# Side-chain choices for an antibody Fv against a DUF7480 protein

The target was a DUF7480 domain-containing protein from Enterobacterales, possibly a single domain of it. The modeled site spanned several strands, two short helical stretches and the surrounding loops.

Target sequence: MVLRRGITRGMLLLASLLALTGCPGSGDRLRPDETTSVRRTANNEVCFAVHNAQDYQPVFISINPRAIPPSKQKYFLRPPLTVKDAQLCIPSSFYTFASDGQFIVKYILKSRTQSVPTRSVVVGVEVSKGEIYAFPLANNEITR

Starting Fv: VH: QVQLQESGPGLVKPSQTLSLTCSFSGFSATNYNYLVGWIRQPSGKGLEWLAYIYLDGEKHYNPSLKSRLTISKDTSKNQVSLKITSVTAADTAVYFCARGNQFGFDYWGQGTLVTVSS VL: DIQMTQSTSSLSASVGDRVTITCRASQRIETPVAWYQQKPGKAVKLLIYYDVVPASGVPSRFSGSGSGTDYTLTISSLQQEDFATYFCQQSQNDRYTFGQGTKLEIK

Predicted complex (target, then binder):
């Protein structure tokens, strides 16, 4: 699954002659995927913090073990999930992070009422002995 | 900036093999979430998907044309190639390459016209 | 294979109109639909993906909707630059099929 947008940090280092500010709106720079923190609640939900949540709600989510190749990844359009209290929580009835291992969680947030860009969020999630935490994904696993 | 550019022969005789090359830049040839695909459009007609290849090498072909198609990549050159064997006049079209994911294509080349004619 | 049918091949409208372009799948699809804009002499442009997500730089007047078999691209207030041909596309079973296109012309 591929989403684009971001500003390549290496180009900032190389672009001193090109004036990094004011780059043309014909826009060849991909916006990076956002990332965020993850925690497990007492009710065994897995929740992702949503900063500046406003009225953003998910229109897409993909949750897979990290080893699953892109062509085999599972996803849900219009998932029955809601951003609430600045969190996107995944109940165990929707997806169970049961086994130890690494997962990639990706979701797209869209504002219902405002003409603002959609937000792409990708989180590496590790489960180890009941604990859950975010970890950095490789460059070839994200849109920078 | 993401860019893709098609190159091809312009004119091909019937029964020959049509070879097309897509050269791309502005995204990593090792980002395995991307794929590059080929789409064609005969004059005045709609779009027909031909094949795509994920940058990890997994390939998918339009089943109606599968026996005539070969897609391949050259990661070191940032190129994806398509061959179509045994061409006929029905293969006359503008050929596009495009980057995308399993659900669609977000950047397209300008297209290259290929005419199959005696 | 799943066929995508755009029953209207050509549509005339005026600047400022609300325009809807429809696309029907031959059977229920579970994968997202994308919408594209094509103008002569220009690269094909992705407008909408994941049924409803506008691509980068796409004006807010463009929106997608639908599910199952019936999908719609809406232009809420038509602008001069929106006269073009529009295609829908499905991706079920690792296979892409496009609608035949709807040419949007100035009235």
């Amino acid at each position: 699954m591929v989403l684009r947008r971001g500003i390549t940090r290496g180009m900032l280092l190389l672009a001193s002659l090109l004036a990094l500010t004011g780059c043309p709106g014909s826009g060849d720079r991909l916006r990076p995927d956002e990332t965020t923190s993850v925690r497990r609640t007492a009710n065994n939900e897995v929740c992702f913090a949503v900063h500046n949540a406003q009225d953003y709600q998910p229109v897409f989510i993909s949750i897979n073990p990290r080893a699953i190749p892109p062509s085999k990844q599972k996803y849900f359009l219009r998932p029955p999930l809601t951003v609430k209290d600045a969190q996107l929580c995944i109940p165990s009835s929707f997806y169970t992070f049961a086994s130890d291992g690494q997962f990639i969680v990706k979701y797209i947030l869209k504002s219902r009422t405002q003409s603002v860009p959609t937000r792409s969020v990708v989180v590496g999630v590790e489960v180890s002995k009941g604990e859950i935490y975010a970890f950095p994904l490789a460059n070839n696993e994200i849109t920078r | 900036q993401v860019q893709l550019q098609e190159s091809g022969p312009g004119l091909v005789k019937p029964s020959q093999t049509l070879s097309l090359t897509c050269s791309f830049s502005g995204f990593s040839a090792t980002n395995y979430n991307y794929l590059v695909g080929w789409i064609r459009q005969p004059s005045g007609k709609g779009l027909e998907w031909l094949a795509y290849i994920y940058l990890d090498g997994e390939k998918h072909y339009n089943p109606s044309l599968k026996s005539r198609l070969t897609i391949s990549k050259d990661t070191s050159k940032n190129q994806v190639s398509l061959k179509i064997t045994s061409v006929t006049a029905a293969d006359t079209a503008v050929y596009f390459c495009a980057r995308g994911n399993q659900f669609g294509f977000d950047y397209w080349g300008q297209g290259t016209l290929v005419t199959v004619s005696s | 294979d799943i066929q995508m049918t755009q029953s209207t091949s050509s549509l005339s409208a005026s600047v400022g109109d609300r325009v809807t372009i429809t696309c029907r799948a031959s059977q229920r699809i579970e994968t997202p639909v994308a919408w594209y804009q094509q103008k002569p002499g220009k690269a094909v442009k992705l407008l909408i993906y994941y049924d409803v997500v506008p691509a980068s730089g796409v004006p807010s007047r463009f929106s997608g909707s639908g599910s199952g078999t019936d999908y719609t691209l809406t232009i809420s207030s038509l602008q001069q630059e929106d006269f073009a041909t529009y295609f829908c596309q499905q991706s079920q079973n690792d296979r892409y099929t496009f609608g035949q296109g709807t040419k949007l012309e100035i009235k």

All binding effects here were estimated from computed structures, and none was tested experimentally. Antibody residues carry HC or LC for the heavy or light chain, and unprefixed residues belong to the target. Numbering runs sequentially along each chain. Each mutant was made from, and compared with, the best design so far, called the incumbent.

## Around the target's P70 helix and strands

The first mutant, HC Y54I/F103I, was far less likely to bind than the start, by the model. HC Y54 in CDR-H2 had rested against P70 and S71, while HC F103 in CDR-H3 had met the rings of F60 and Y75. Neither isoleucine could be placed reliably. Losing two broad aromatic faces was a plausible cause, but the pair did not show which mattered more.

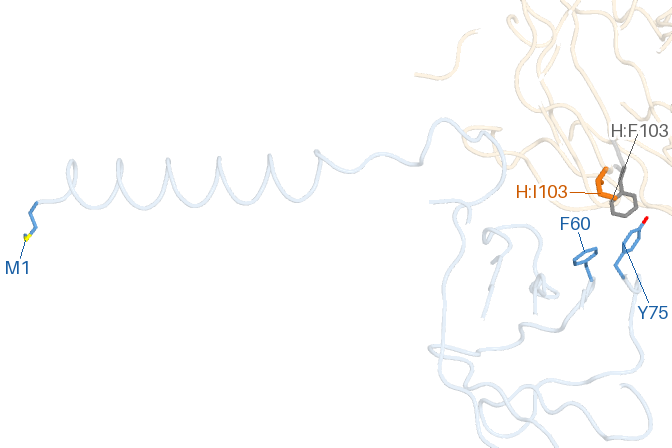
HC F103I near target M1, F60 and Y75, with the old side chain in gray, the new one in orange and target residues in blue. Here and below, any dashes link polar atoms that lie close in one sampled model; the text counts only contacts that most of the models share.

HC Y54L alone lowered the predicted likelihood of binding. Where tyrosine had covered P70 and S71, leucine only grazed S71. The pose shifted and HC Q102 gained a hydrogen bond to the P70 backbone, apparently too little compensation. Aromatic rings often stack well on proline, which may explain why a branched aliphatic group was a poor replacement.

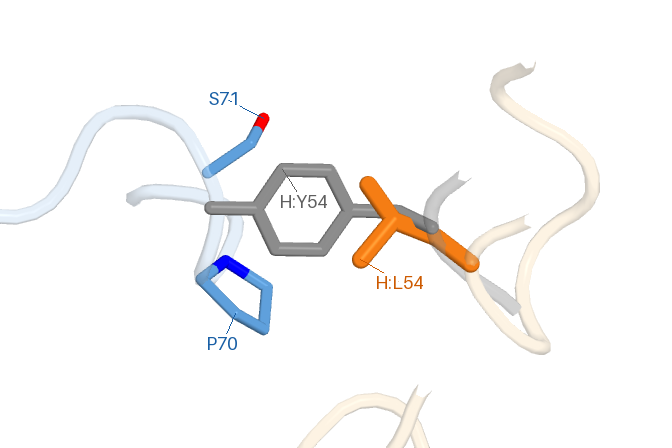
HC Y54L beside target P70 and S71.

The model judged LC V52W much less likely to bind. This CDR-L2 valine had touched V59 and made a hydrogen bond from its backbone to K110. Tryptophan still reached V59, but the hydrogen bond disappeared and the pose moved, suggesting that the indole was too bulky for the loop's original seat.

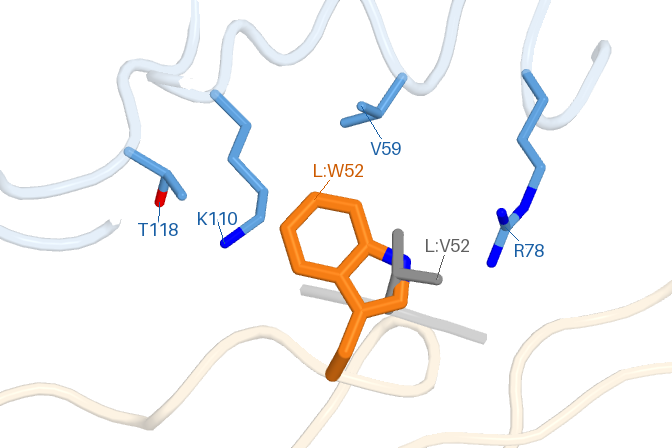
LC V52W among target V59, R78, K110 and T118.

With LC P32M/Y50V, the modeled chance of binding stayed about the same. In CDR-L1, methionine kept proline's contacts with Y75 and L77 and added F60. In CDR-L2, valine kept tyrosine's contact with F60 but lost I108.

The pose also adjusted. HC F103 traded Y75 for I108, HC E58 formed a salt bridge with K72, and LC V52 leaned on K110 while losing its V59 contact and backbone hydrogen bond. Gains and losses may have canceled, and the start remained the incumbent.

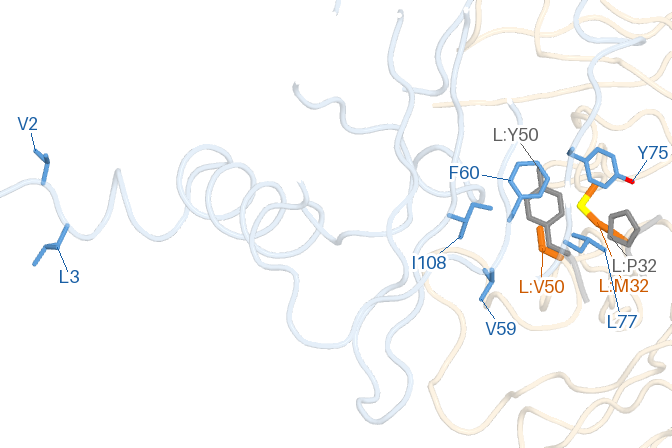
LC P32M/Y50V with target V2, L3, V59, F60, Y75, L77 and I108.

## CDR-H3 and CDR-L2 contacts

HC Q102K/Y107F was more likely to bind in the model and became the incumbent. Glutamine had only brushed P70, S71, Q73 and Y75, whereas lysine hydrogen-bonded to the Q73 backbone. At HC 107, tyrosine's faint contact with G27 gave way to phenylalanine lying against G27, D28 and R29. HC E58 also gained a salt bridge with K72.

Lysine's long, flexible side chain suits reaching an exposed carbonyl, and removing a hydroxyl may have let the ring settle closer. Either substitution, or both, could have supplied the benefit.

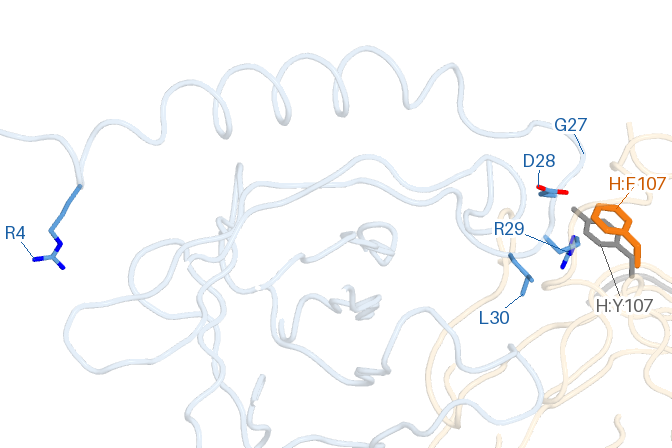
HC Y107F near target R4, G27, D28, R29 and L30.

On that background, HC F103V made predicted binding less likely. Phenylalanine had engaged both F60 and Y75, but valine barely reached Y75 and lost F60. A new hydrogen bond from the HC T30 backbone to N140 did not rescue the mutant. Hydrophobicity alone seemed insufficient here, probably because spanning the two target rings took more reach and surface.

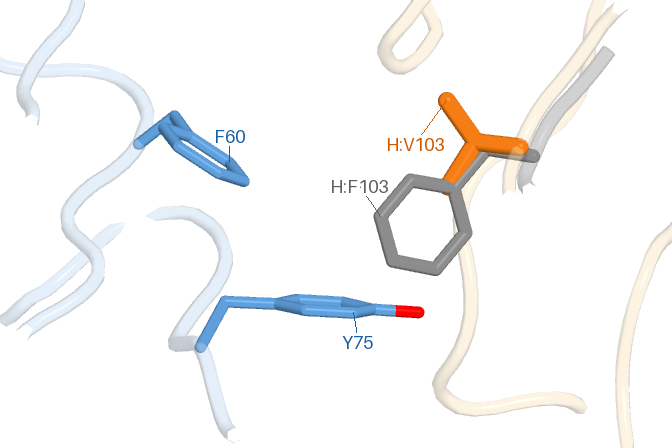
HC F103V facing target F60 and Y75.

LC V52G came out of the model less likely to bind than the incumbent. Glycine preserved the backbone hydrogen bond to K110 but had no side chain to offer V59, and it may also have loosened the loop. Together with the tryptophan result, this pointed to a preference for modest nonpolar bulk.

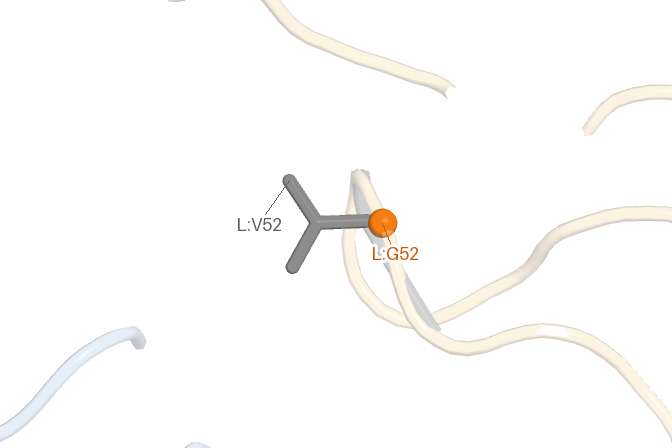
LC V52G, with the old binder laid onto the new pose and no target residue close enough to draw.

LC S56K raised the computed likelihood of binding and was carried forward. Serine had already sat against R29, with a hydrogen bond joining their backbones. Lysine kept both interactions and added another hydrogen bond from its own backbone to R29, while HC D106 lost one to the L30 backbone.

Charge pairing would not have suggested lysine beside arginine. Since the added bond came from the main chain, the benefit may have reflected a better-seated loop.

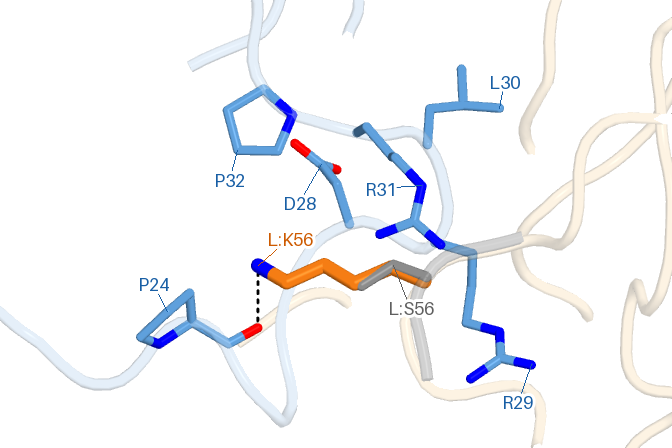
LC S56K alongside target P24, D28, R29, L30, R31 and P32.

## Near target N140, P69 and R31

HC N31S left the predicted likelihood of binding essentially unchanged and was not kept. The CDR-H1 asparagine had nestled against N140 and hydrogen-bonded to the I142 backbone, while serine made only glancing contact with N140. Neighboring HC Y32 picked up contacts with P70 and E141, which may have offset the loss.

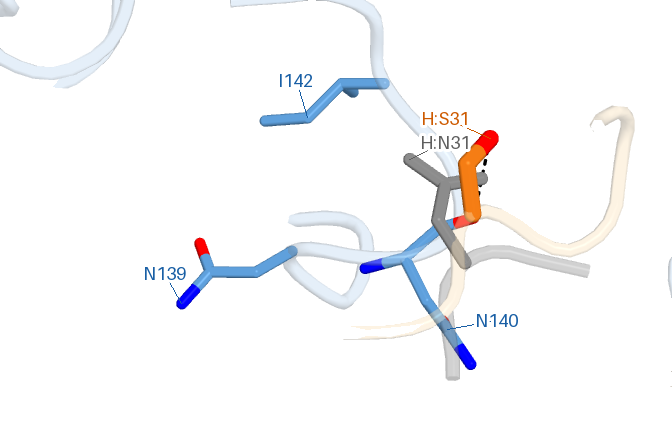
HC N31S next to target N139, N140 and I142.

The model found HC D56S with LC P54N about as likely to bind as the incumbent, which stayed in place. The aspartate had only skimmed P69 and P70, and the proline's backbone had accepted a hydrogen bond from R31. Neither replacement held a consistent target contact. Those original interactions therefore seemed to contribute little, although the pairing could have hidden opposing effects.

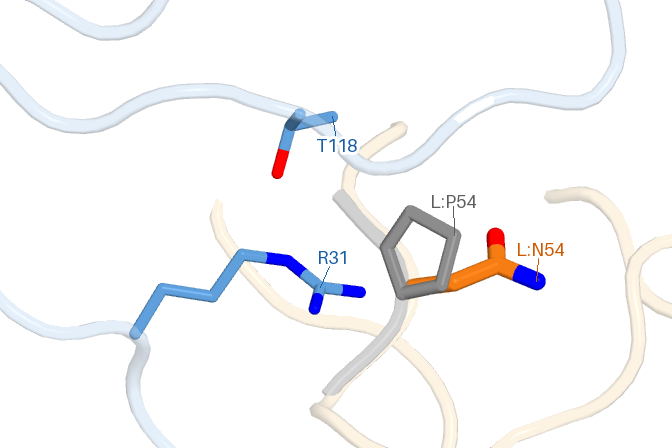
LC P54N with target R31 and T118.

## CDR-L2 along the strands and the R29 loop

Binding became less likely, by the model, with LC Y50R. Arginine preserved tyrosine's contacts with F60 and I108, and both it and HC N101 gained hydrogen bonds to the R144 backbone. However, it also brought a positive charge close to K106. Repulsion was a reasonable explanation, especially as uncharged valine had been tolerated here, albeit alongside LC P32M.

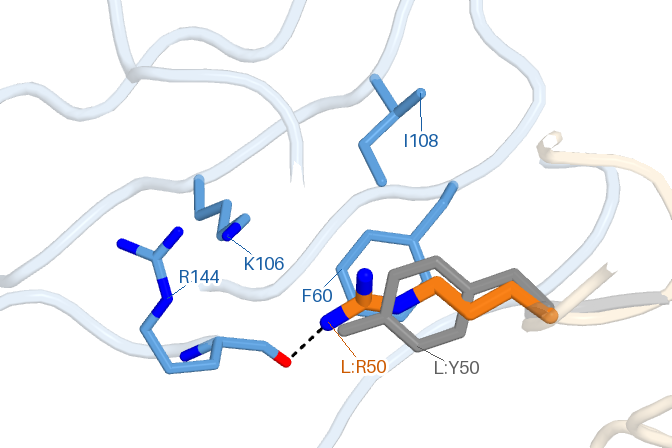
LC Y50R amid target F60, K106, I108 and R144.

LC V52M/K56W reduced the modeled chance of binding. Methionine retained valine's contact with V59 and extended to R78. Tryptophan kept the backbone-to-backbone bond with R29, but lost lysine's additional hydrogen bond and lay against R31 instead of R29. A looser hold on R29 or excess bulk at LC 52 could have been responsible, and this mutant could not separate the two.

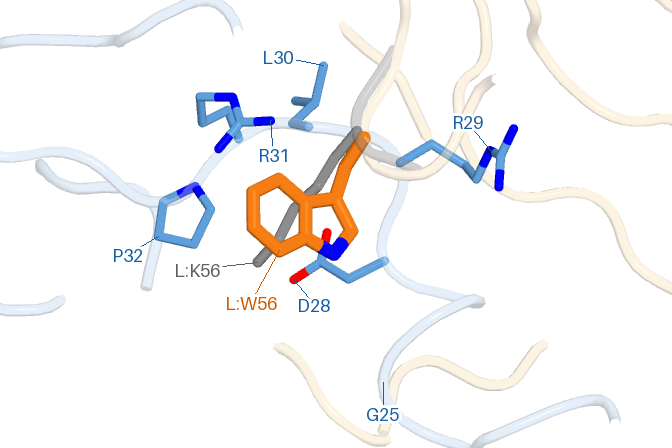
LC K56W near target G25, D28, R29, L30, R31 and P32, with the old binder laid onto the new pose.

## The heavy chain along target P69 to Q73

HC K102L was far less likely to bind, according to the model. In the incumbent, lysine had donated hydrogen bonds to the backbones of S71 and Q73. Leucine, whose side chain has no donor, made no lasting contact with the target. The size of the drop suggested that this position needed a polar tip to meet the carbonyls at the end of the helix.

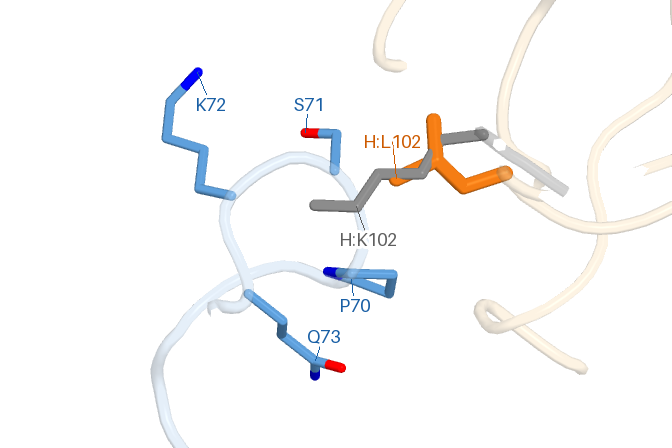
HC K102L beside target P70, S71, K72 and Q73.

HC D56I made the Fv more likely to bind in the prediction and was kept. Aspartate had hardly touched P69 and P70, whereas isoleucine settled against the P70 ring. CDR-H1 adjusted too: HC Y32 gained hydrogen bonds to the A67 and I68 backbones, and HC N31 exchanged its packing against N140 for a hydrogen bond to that residue's backbone.

Serine had also removed the charge here without an evident gain, though in a double mutant. Added nonpolar contact and the nearby adjustments thus seemed a better explanation than charge removal alone.

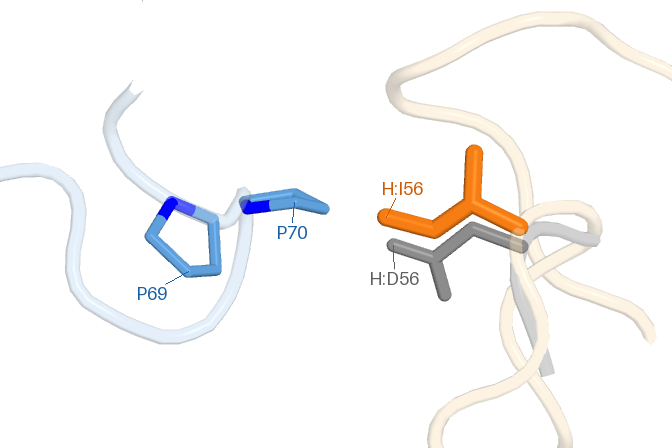
HC D56I next to target P69 and P70.

## The interface as a whole

The best design combined HC D56I/Q102K/Y107F with LC S56K. By the model it was far more likely to bind than the start, and its interface was predicted with confidence.

Final Fv: VH: QVQLQESGPGLVKPSQTLSLTCSFSGFSATNYNYLVGWIRQPSGKGLEWLAYIYLIGEKHYNPSLKSRLTISKDTSKNQVSLKITSVTAADTAVYFCARGNKFGFDFWGQGTLVTVSS VL: DIQMTQSTSSLSASVGDRVTITCRASQRIETPVAWYQQKPGKAVKLLIYYDVVPAKGVPSRFSGSGSGTDYTLTISSLQQEDFATYFCQQSQNDRYTFGQGTKLEIK

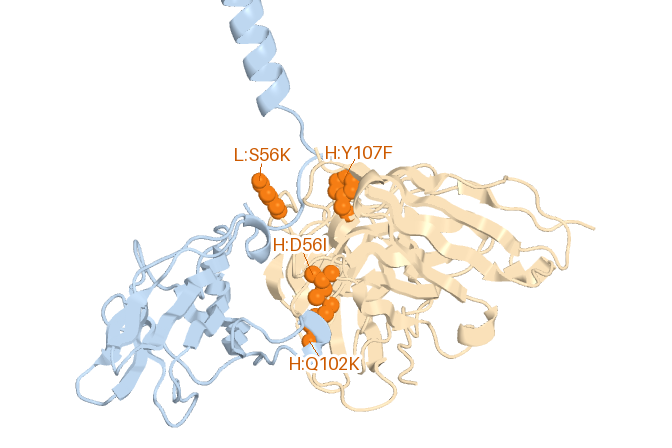
The final complex, with the target in pale blue, the binder in pale orange and the side chains that differ from the start as orange spheres.

Around the target's P70 helix, the predictions favored covering the proline with an aromatic ring at HC 54 and a nonpolar side chain at HC 56. They also favored a long hydrogen-bond donor at HC 102, where lysine ultimately reached the P70, S71 and Q73 backbones. At the R29 loop, they preferred lysine at LC 56, held through its main chain. The case for HC F107 was less clear, since it was never tested alone and was not among the final model's main contacts.

Across the strands and neighboring loop, the predictions favored phenylalanine at HC 103 against F60 and Y75, an uncharged residue such as tyrosine at LC 50 against F60 and I108, and a compact valine at LC 52 that touched V59 while its backbone met K110. They disfavored smaller aliphatic replacements for the rings at HC 54 and HC 103, a nonpolar residue at HC 102, positive charge at LC 50 near K106, and either a very large side chain or none at LC 52.